Student: What should I make of the lone tryptophan in this site on a PD-(D/E)XK endonuclease-like domain-containing protein from a Clostridiaceae bacterium?

The target reads: MYLITASLLNSWRYLLESEYGNIKDFEKVLARVPTPTTKAIETGFAFEKWCEQNFEETKGGIFQMTAKKVVGNYLLYGRMDCVKAGVIYDYKYTKKYEPGKFLENAQTAMYLELLPEAKKVSYIITDKKDFSNLYREDYTREEIQPIMQTVNQFIAWINRNGYSMEKWVAM

The starting minibinder, 66 residues long, reads: MRRIPNFEDYDEVRVTIRKGGGIILKLTIRMPEVSEEVFRRLERRVRRVAERYEGADEIEIRVRVR

Predicted complex (target, then binder):
């Protein structure tokens, strides 16, 4: 049974769709080579904590909720920053905010698959290290393409190119 | 004391992509100001994403300025 995450699927899409995609970088992702912590990653953690303490809308929600779902031979896994009243919240720091940035992110479909009662995913976004600029993107459940279509295409690509998911075997 | 803004006071963009009258994607964006440049960039991104959905036949983008 293989572990599948949105981060893995996003890395694969970047390889295929970006002119800057690099097969060697993707091979490191498949081998589960650790990614070094960056200043941007640290800012993201700080923003998450700040939202947890200061965003009244999510007060009393479930924070850092993990979820798993077995579909066929796959274990789908995700960690949600906050869940409250049928809404999955995700707090994002980005150096440059572009509206609609998360339209192509596998995370949205993954979260909605993992939590079938959820009606939407809400991204709370800042592009400043002092969190002074905030943006919001809400994605409703209606007809979002099921994540398993992406998973099946990914696995077909892995098999076709002779790669192994041995590092992603789950108990 | 730092306050999180009331998103209801922000400009709003609603994006709907349809296939045969059914909604296949619905997105609401809240941001301080929707400029002409921001709208054009969003429209290009939405059209590119809609090409991934076979049979997508309608894209609607509505802007509300507060």

Tutor: That is the target's Trp50, on a helix touched by the binder's opening loop. The binder's second strand pairs with the target strand from Arg136 to Thr140, and its helix lies over target residues Pro99 to Glu104. Every structure and binding outcome here is a model's prediction, not a measurement.

Student: The first mutant swaps isoleucine 23 to phenylalanine, arginine 30 to glutamate and leucine 42 to glutamine. What happens?

Tutor: Binder Ile23 grazes target Glu143, Arg30 pairs its backbone with target Arg136, and Leu42 rests on target Pro99. The mutant scores far below the starting design, our incumbent, and has no reliable pose. A polar glutamine may suit the proline ring poorly, but no swap can be singled out.

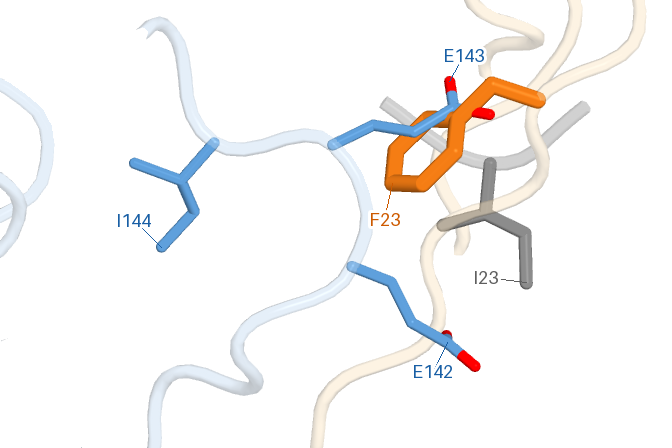
Isoleucine 23 to phenylalanine, overlaid on the earlier pose near target Glu142, Glu143 and Ile144, with the old side chain gray, the new one orange and the target blue. The close-ups each come from a single predicted structure, whose polar contacts are dashed; the text follows the consensus of the predictions, so the two can differ.

Student: How about proline 5 to tyrosine, isoleucine 23 to alanine and valine 46 to glutamine?

Tutor: Binder Pro5 sits against target Leu134, while Ile23 and Val46 only brush target Glu143 and Leu103, respectively. The calculation disfavors this mutant. Tyr5 reaches target Trp50 and hydrogen-bonds to the Phe131 backbone, but binder Ile4 leaves target Phe55 and Leu134. The larger ring may displace its neighbor, though the other swaps could contribute.

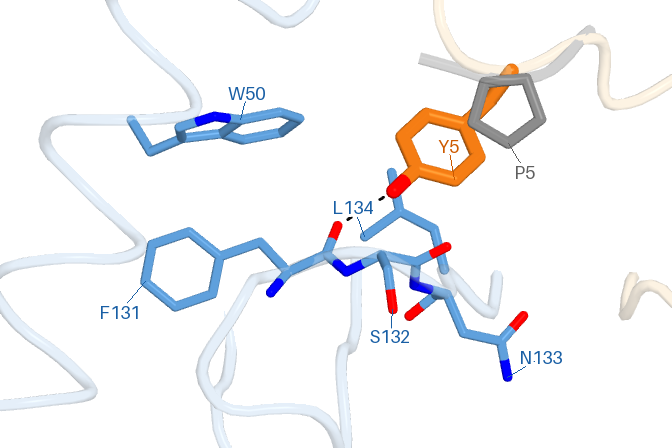
Proline 5 to tyrosine, with target Trp50, Phe131 and Leu134.

Student: And isoleucine 23 to valine, leucine 25 to valine and isoleucine 29 to lysine?

Tutor: Ile23 is peripheral, but binder Leu25 covers target Leu103, and Ile29 lies against target Pro99 and Glu137. This scores far below the incumbent, with no dependable placement. Lysine might seem a partner for Glu137, yet burying its charge could be costly, as could shortening Leu25.

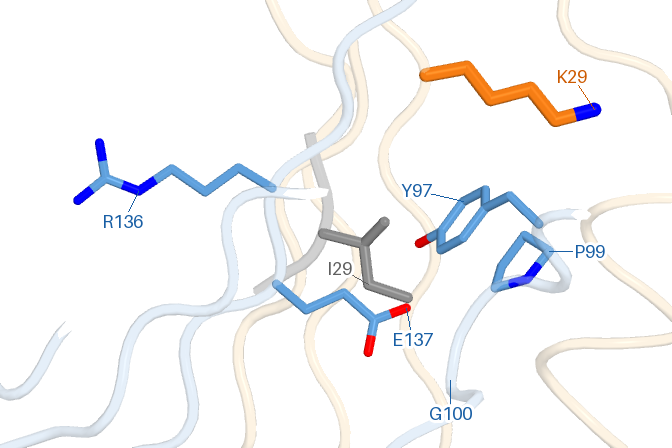
Isoleucine 29 to lysine, overlaid on the earlier pose near target Tyr97, Pro99 and Glu137.

Student: What does isoleucine 24 to arginine do?

Tutor: Binder Ile24 skims target Glu142, Glu143 and Ile144. The mutant scores about level with the incumbent, which stays. Arginine also makes only glancing contact and forms no salt bridge, so nearby acids apparently aren't enough to reward a positive charge.

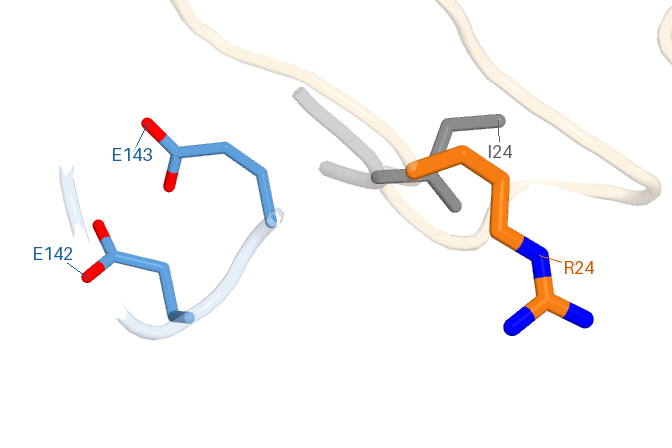
Isoleucine 24 to arginine, beside target Glu142 and Glu143.

Student: What about phenylalanine 7 to valine?

Tutor: Binder Phe7 nestles among target Phe55, Ile124, Leu134, Tyr135 and Arg136. The swap is strongly disfavored by the calculation. Valine holds no lasting contact there, which suggests that this largely hydrophobic patch needs a side chain with the ring's reach and area.

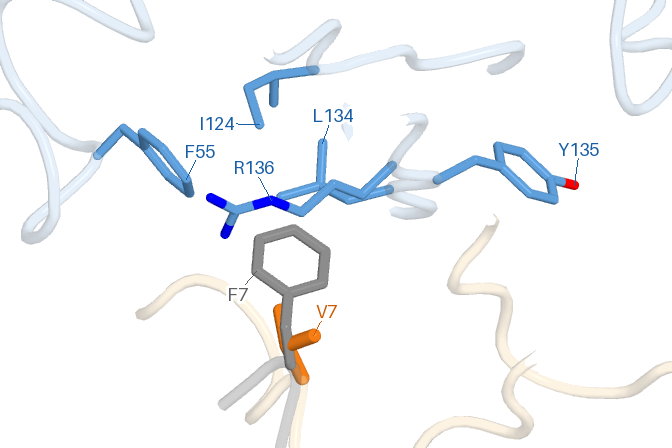
Phenylalanine 7 to valine, with target Phe55, Ile124, Leu134, Tyr135 and Arg136.

Student: Suppose we swap threonine 28 to glutamine, arginine 30 to glutamate and arginine 52 to histidine.

Tutor: Binder Thr28 and Arg30 make backbone hydrogen bonds with target Asp138 and Arg136. Binder Arg52 forms salt bridges with target Glu17 and Glu104, though it sits near the target's positive Arg13. The mutant falls far below the incumbent. The strand pairing survives and Glu30 gains a salt bridge to Arg136, but His52 loses touch with the target. Losing arginine's reach and charge plausibly outweighs that gain, although the swaps aren't separated.

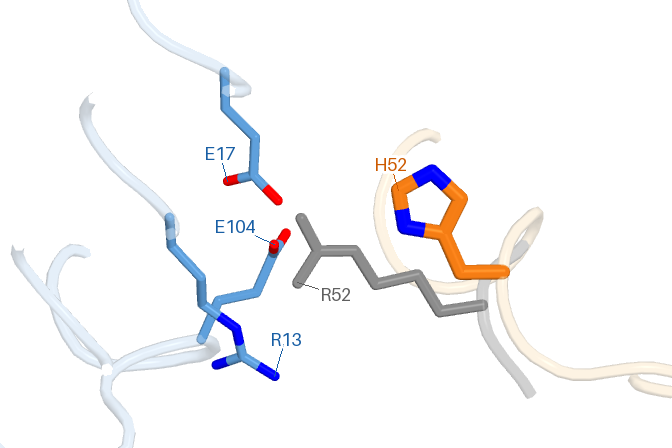
Arginine 52 to histidine, with target Arg13, Glu17 and Glu104.

Student: How does leucine 27 to asparagine fare?

Tutor: Binder Leu27 contacts target Leu103, Glu137 and Tyr139. The calculation has no real preference, so the incumbent remains. Asn27 still meets Leu103 and Tyr139 and adds a hydrogen bond to that tyrosine, perhaps compensating for lost hydrophobic surface.

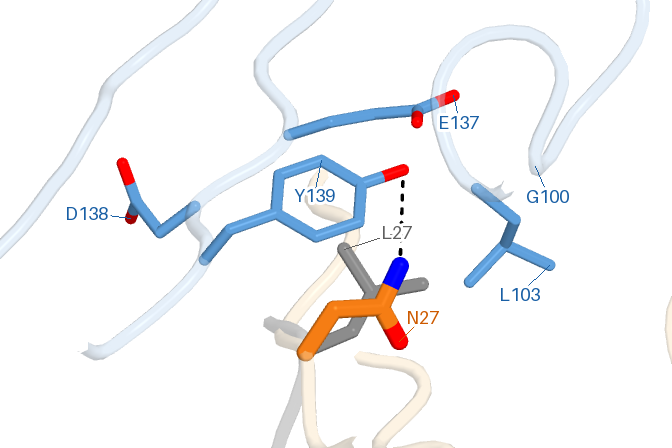
Leucine 27 to asparagine, with target Leu103, Glu137 and Tyr139.

Student: And lysine 26 to glutamate, leucine 27 to glutamine and arginine 41 to alanine?

Tutor: Binder Lys26 pairs its backbone with target Thr140, Leu27 has the contacts just described, and Arg41 forms a salt bridge with target Glu98. This combination scores far below the incumbent. The binder shifts, losing its backbone bonds to Thr140 and Asp138. Glu26 ends up near target Glu143, and Gln27 moves toward target Glu104 and Ile144. Repulsion between the acids and the lost salt bridge may both contribute.

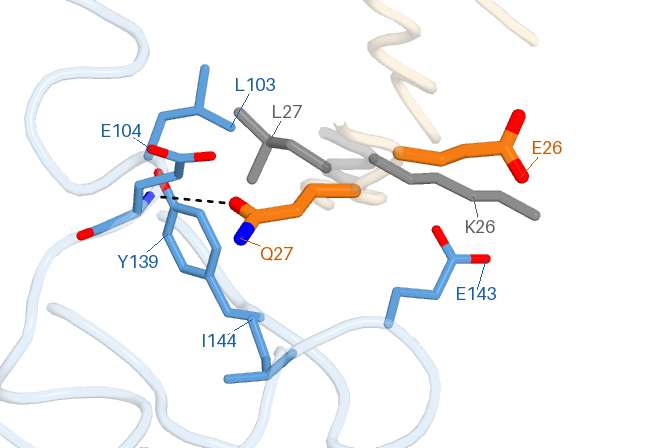
Leucine 27 to glutamine and lysine 26 to glutamate, with the old binder overlaid on the new pose near target Leu103, Glu104, Glu143 and Ile144.

Student: What of arginine 2 to asparagine, phenylalanine 7 to valine and glycine 22 to histidine?

Tutor: Binder Arg2 leans on target Ser132, Phe7 fills its hydrophobic patch, and Gly22 has no steady partner. The calculation heavily disfavors the mutant. Asn2 and His22 make no lasting contact, and Val7 merely grazes target Glu57 and Arg136. Since that valine is damaging alone, it could account for the result.

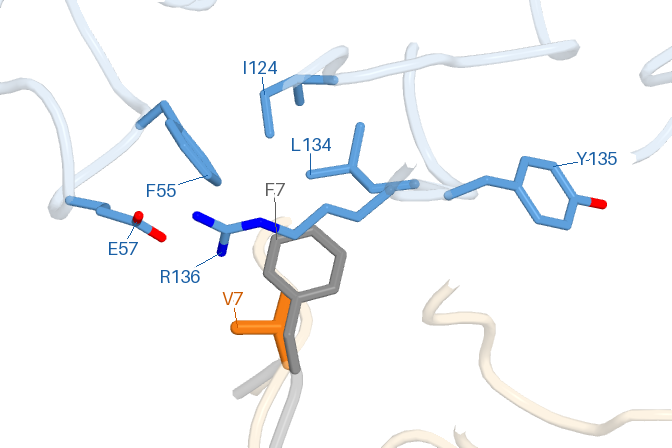
Phenylalanine 7 to valine, with target Phe55, Glu57, Leu134 and Arg136.

Student: What happens with isoleucine 29 to threonine?

Tutor: Binder Ile29 lies against target Pro99 and Glu137. The mutant scores far below the incumbent, and the model cannot place it with confidence. Threonine keeps the branched shape but is smaller and polar. Together with the lysine mutant, this suggests a need for hydrophobic bulk, whether for the interface or the binder's own core.

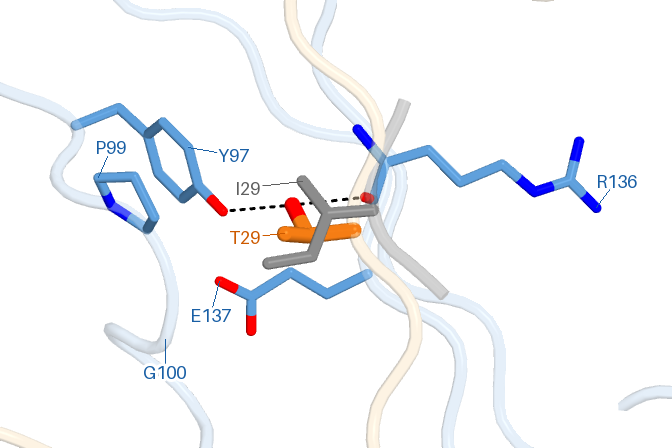
Isoleucine 29 to threonine, overlaid on the earlier pose near target Tyr97, Pro99 and Glu137.

Student: How about valine 13 to isoleucine, valine 38 to isoleucine and valine 63 to isoleucine?

Tutor: Binder Val38 touches target Pro99 from the helix, while Val13 and Val63, on the first and third strands, have no steady target contact. The mutant scores far above the incumbent and replaces it, so all three swaps carry forward. Ile38 stays on Pro99, and binder Arg41 now meets that proline and hydrogen-bonds to the target's Tyr97 backbone. Ile13 and Ile63 remain off the interface. The extra carbons may fill out the binder and seat its helix better, but the credit can't be divided.

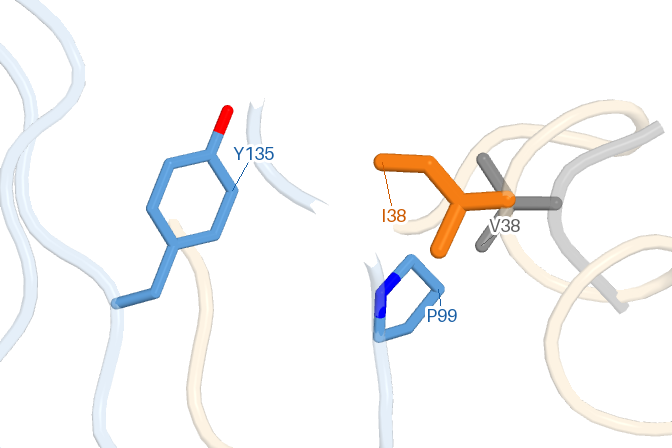
Valine 38 to isoleucine, with target Pro99 and Tyr135.

Student: From that design, what about phenylalanine 7 to alanine, threonine 28 to valine and arginine 48 to aspartate?

Tutor: Binder Phe7 still occupies its patch, Thr28 pairs with target Asp138, and Arg48 forms a salt bridge with target Glu104. The calculation strongly disfavors this set. Val28 preserves the backbone bond, but Ala7 and Asp48 both lose contact. Removing the ring probably hurts again, and aspartate cannot replace arginine as a partner for an acid.

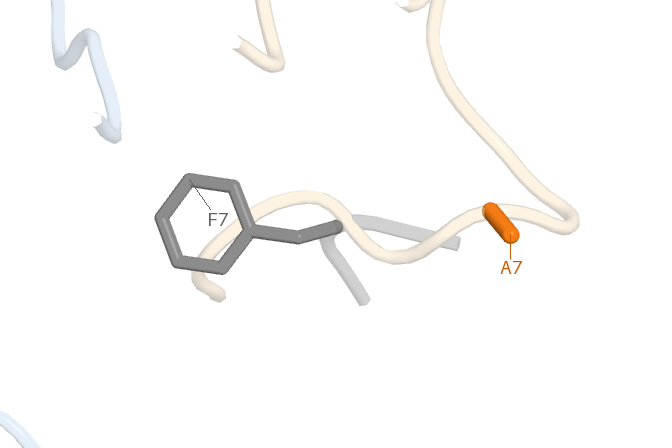
Phenylalanine 7 to alanine, with the old binder overlaid on the new pose and no target residue near enough to draw.

Student: And glycine 22 to valine?

Tutor: Binder Gly22 makes no steady target contact. The mutant scores below the incumbent. Valine makes none either, so contacts don't explain the drop. This position ends a run of glycines, where a side chain might strain the backbone.

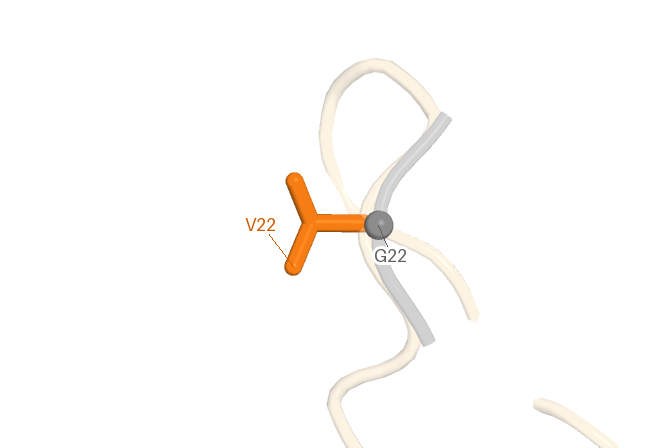
Glycine 22 to valine, with no target residue near enough to draw.

Student: What about lysine 26 to isoleucine, arginine 45 to glutamate and valine 46 to threonine?

Tutor: Binder Lys26 pairs with target Thr140, and Val46 brushes target Leu103. In the incumbent, Arg45 forms salt bridges with target Glu98 and Glu104, hydrogen-bonds to the Pro99 backbone, and lies along Gly100, Lys101 and Leu103. The mutant comes in far below it. Glu45 only skims Pro99, Ile26 loses the backbone bond, and Thr46 changes little. Reversing a charge between two acids is a likely contributor.

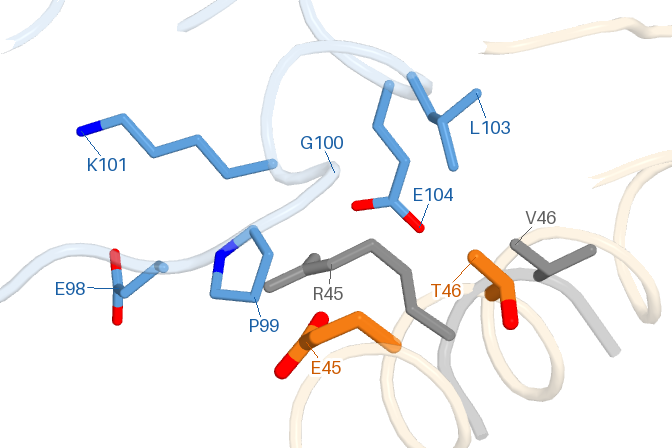
Arginine 45 to glutamate and valine 46 to threonine, with target Glu98, Pro99, Leu103 and Glu104.

Student: And lysine 26 to phenylalanine, isoleucine 38 to phenylalanine and arginine 45 to leucine?

Tutor: Lys26 and Arg45 start as just described, with binder Ile38 on target Pro99. This mutant is strongly disfavored. Phe26 keeps the backbone bond, and Phe38 and Leu45 both touch Pro99, but position 45 loses its salt bridges and hydrogen bond. Binder Leu42 also leaves Pro99, and Leu27 leaves target Leu103. Hydrophobic contact seems a poor substitute for arginine's network, though Phe38 may also crowd the helix.

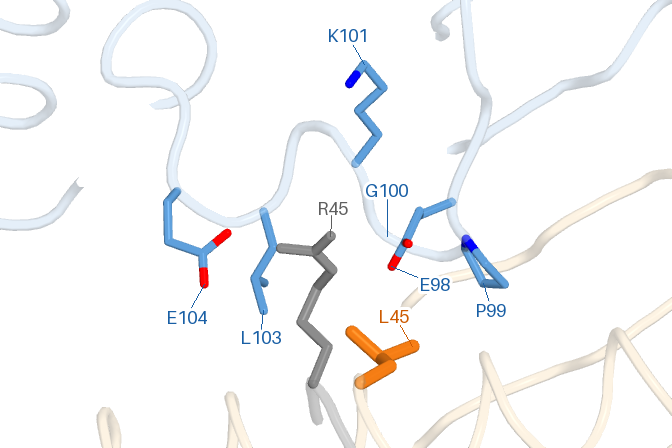
Arginine 45 to leucine, with target Glu98, Pro99, Lys101 and Glu104.

Student: What does proline 32 to phenylalanine do?

Tutor: Binder Pro32, in the loop after the second strand, barely reaches target Asn133 and Leu134. The calculation favors the swap, and this mutant becomes the incumbent. Phe32 itself only grazes Leu134, so its contacts don't explain the gain. Binder Ile38 now meets target Tyr97, while Arg41 loses its hydrogen bond there. Releasing proline's backbone constraint may let the helix settle differently.

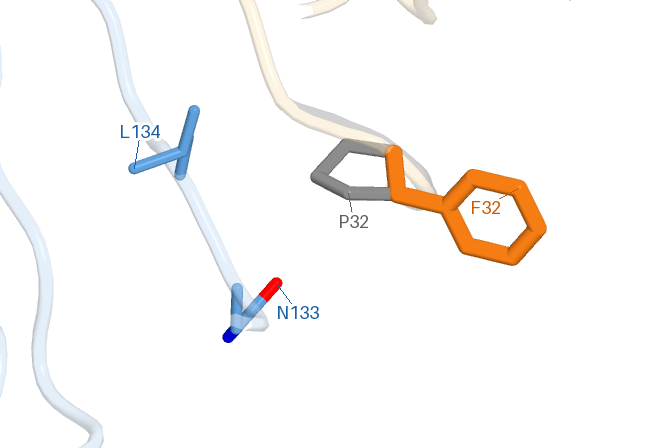
Proline 32 to phenylalanine, with target Asn133 and Leu134.

Student: Which design is best overall?

Tutor: That one, with isoleucine at 13, 38 and 63 and phenylalanine at 32. It scores far above the start, and its predicted interface is confident.

Its sequence is: MRRIPNFEDYDEIRVTIRKGGGIILKLTIRMFEVSEEIFRRLERRVRRVAERYEGADEIEIRIRVR

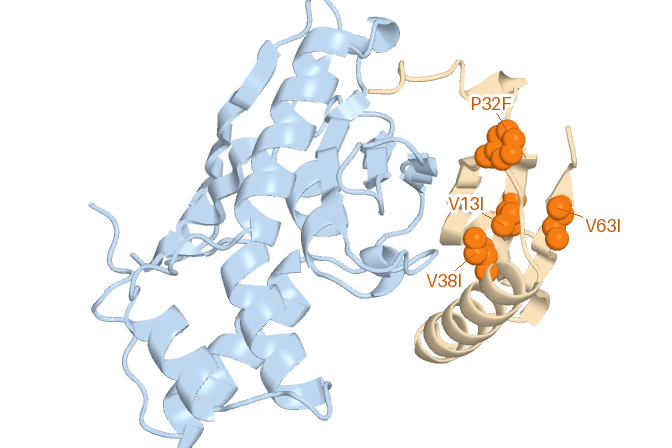
The final complex, with the target pale blue, the binder pale orange and the side chains that differ from the start as orange spheres.

Student: So what does this target want from a binder?

Tutor: The predictions favor a large hydrophobic ring at binder position 7 against target Phe55, Ile124 and Leu134, with Ile4 nearby on target Trp50. They favor backbone pairing from binder positions 26, 28 and 30 to target Thr140, Asp138 and Arg136, with hydrophobic isoleucine at 29, while position 27 accepts leucine or asparagine.

On the binder's helix, the best design sets Ile38 and Leu42 against target Pro99, and arginines 45, 48 and 52 toward target Glu104, though those positions vary only alongside other swaps. Phenylalanine at 32 is favored, as are the three added isoleucines as a group. The predictions argue against shrinking Phe7, making position 29 polar, putting valine at 22, or removing the helix's positive charges from the target's acids.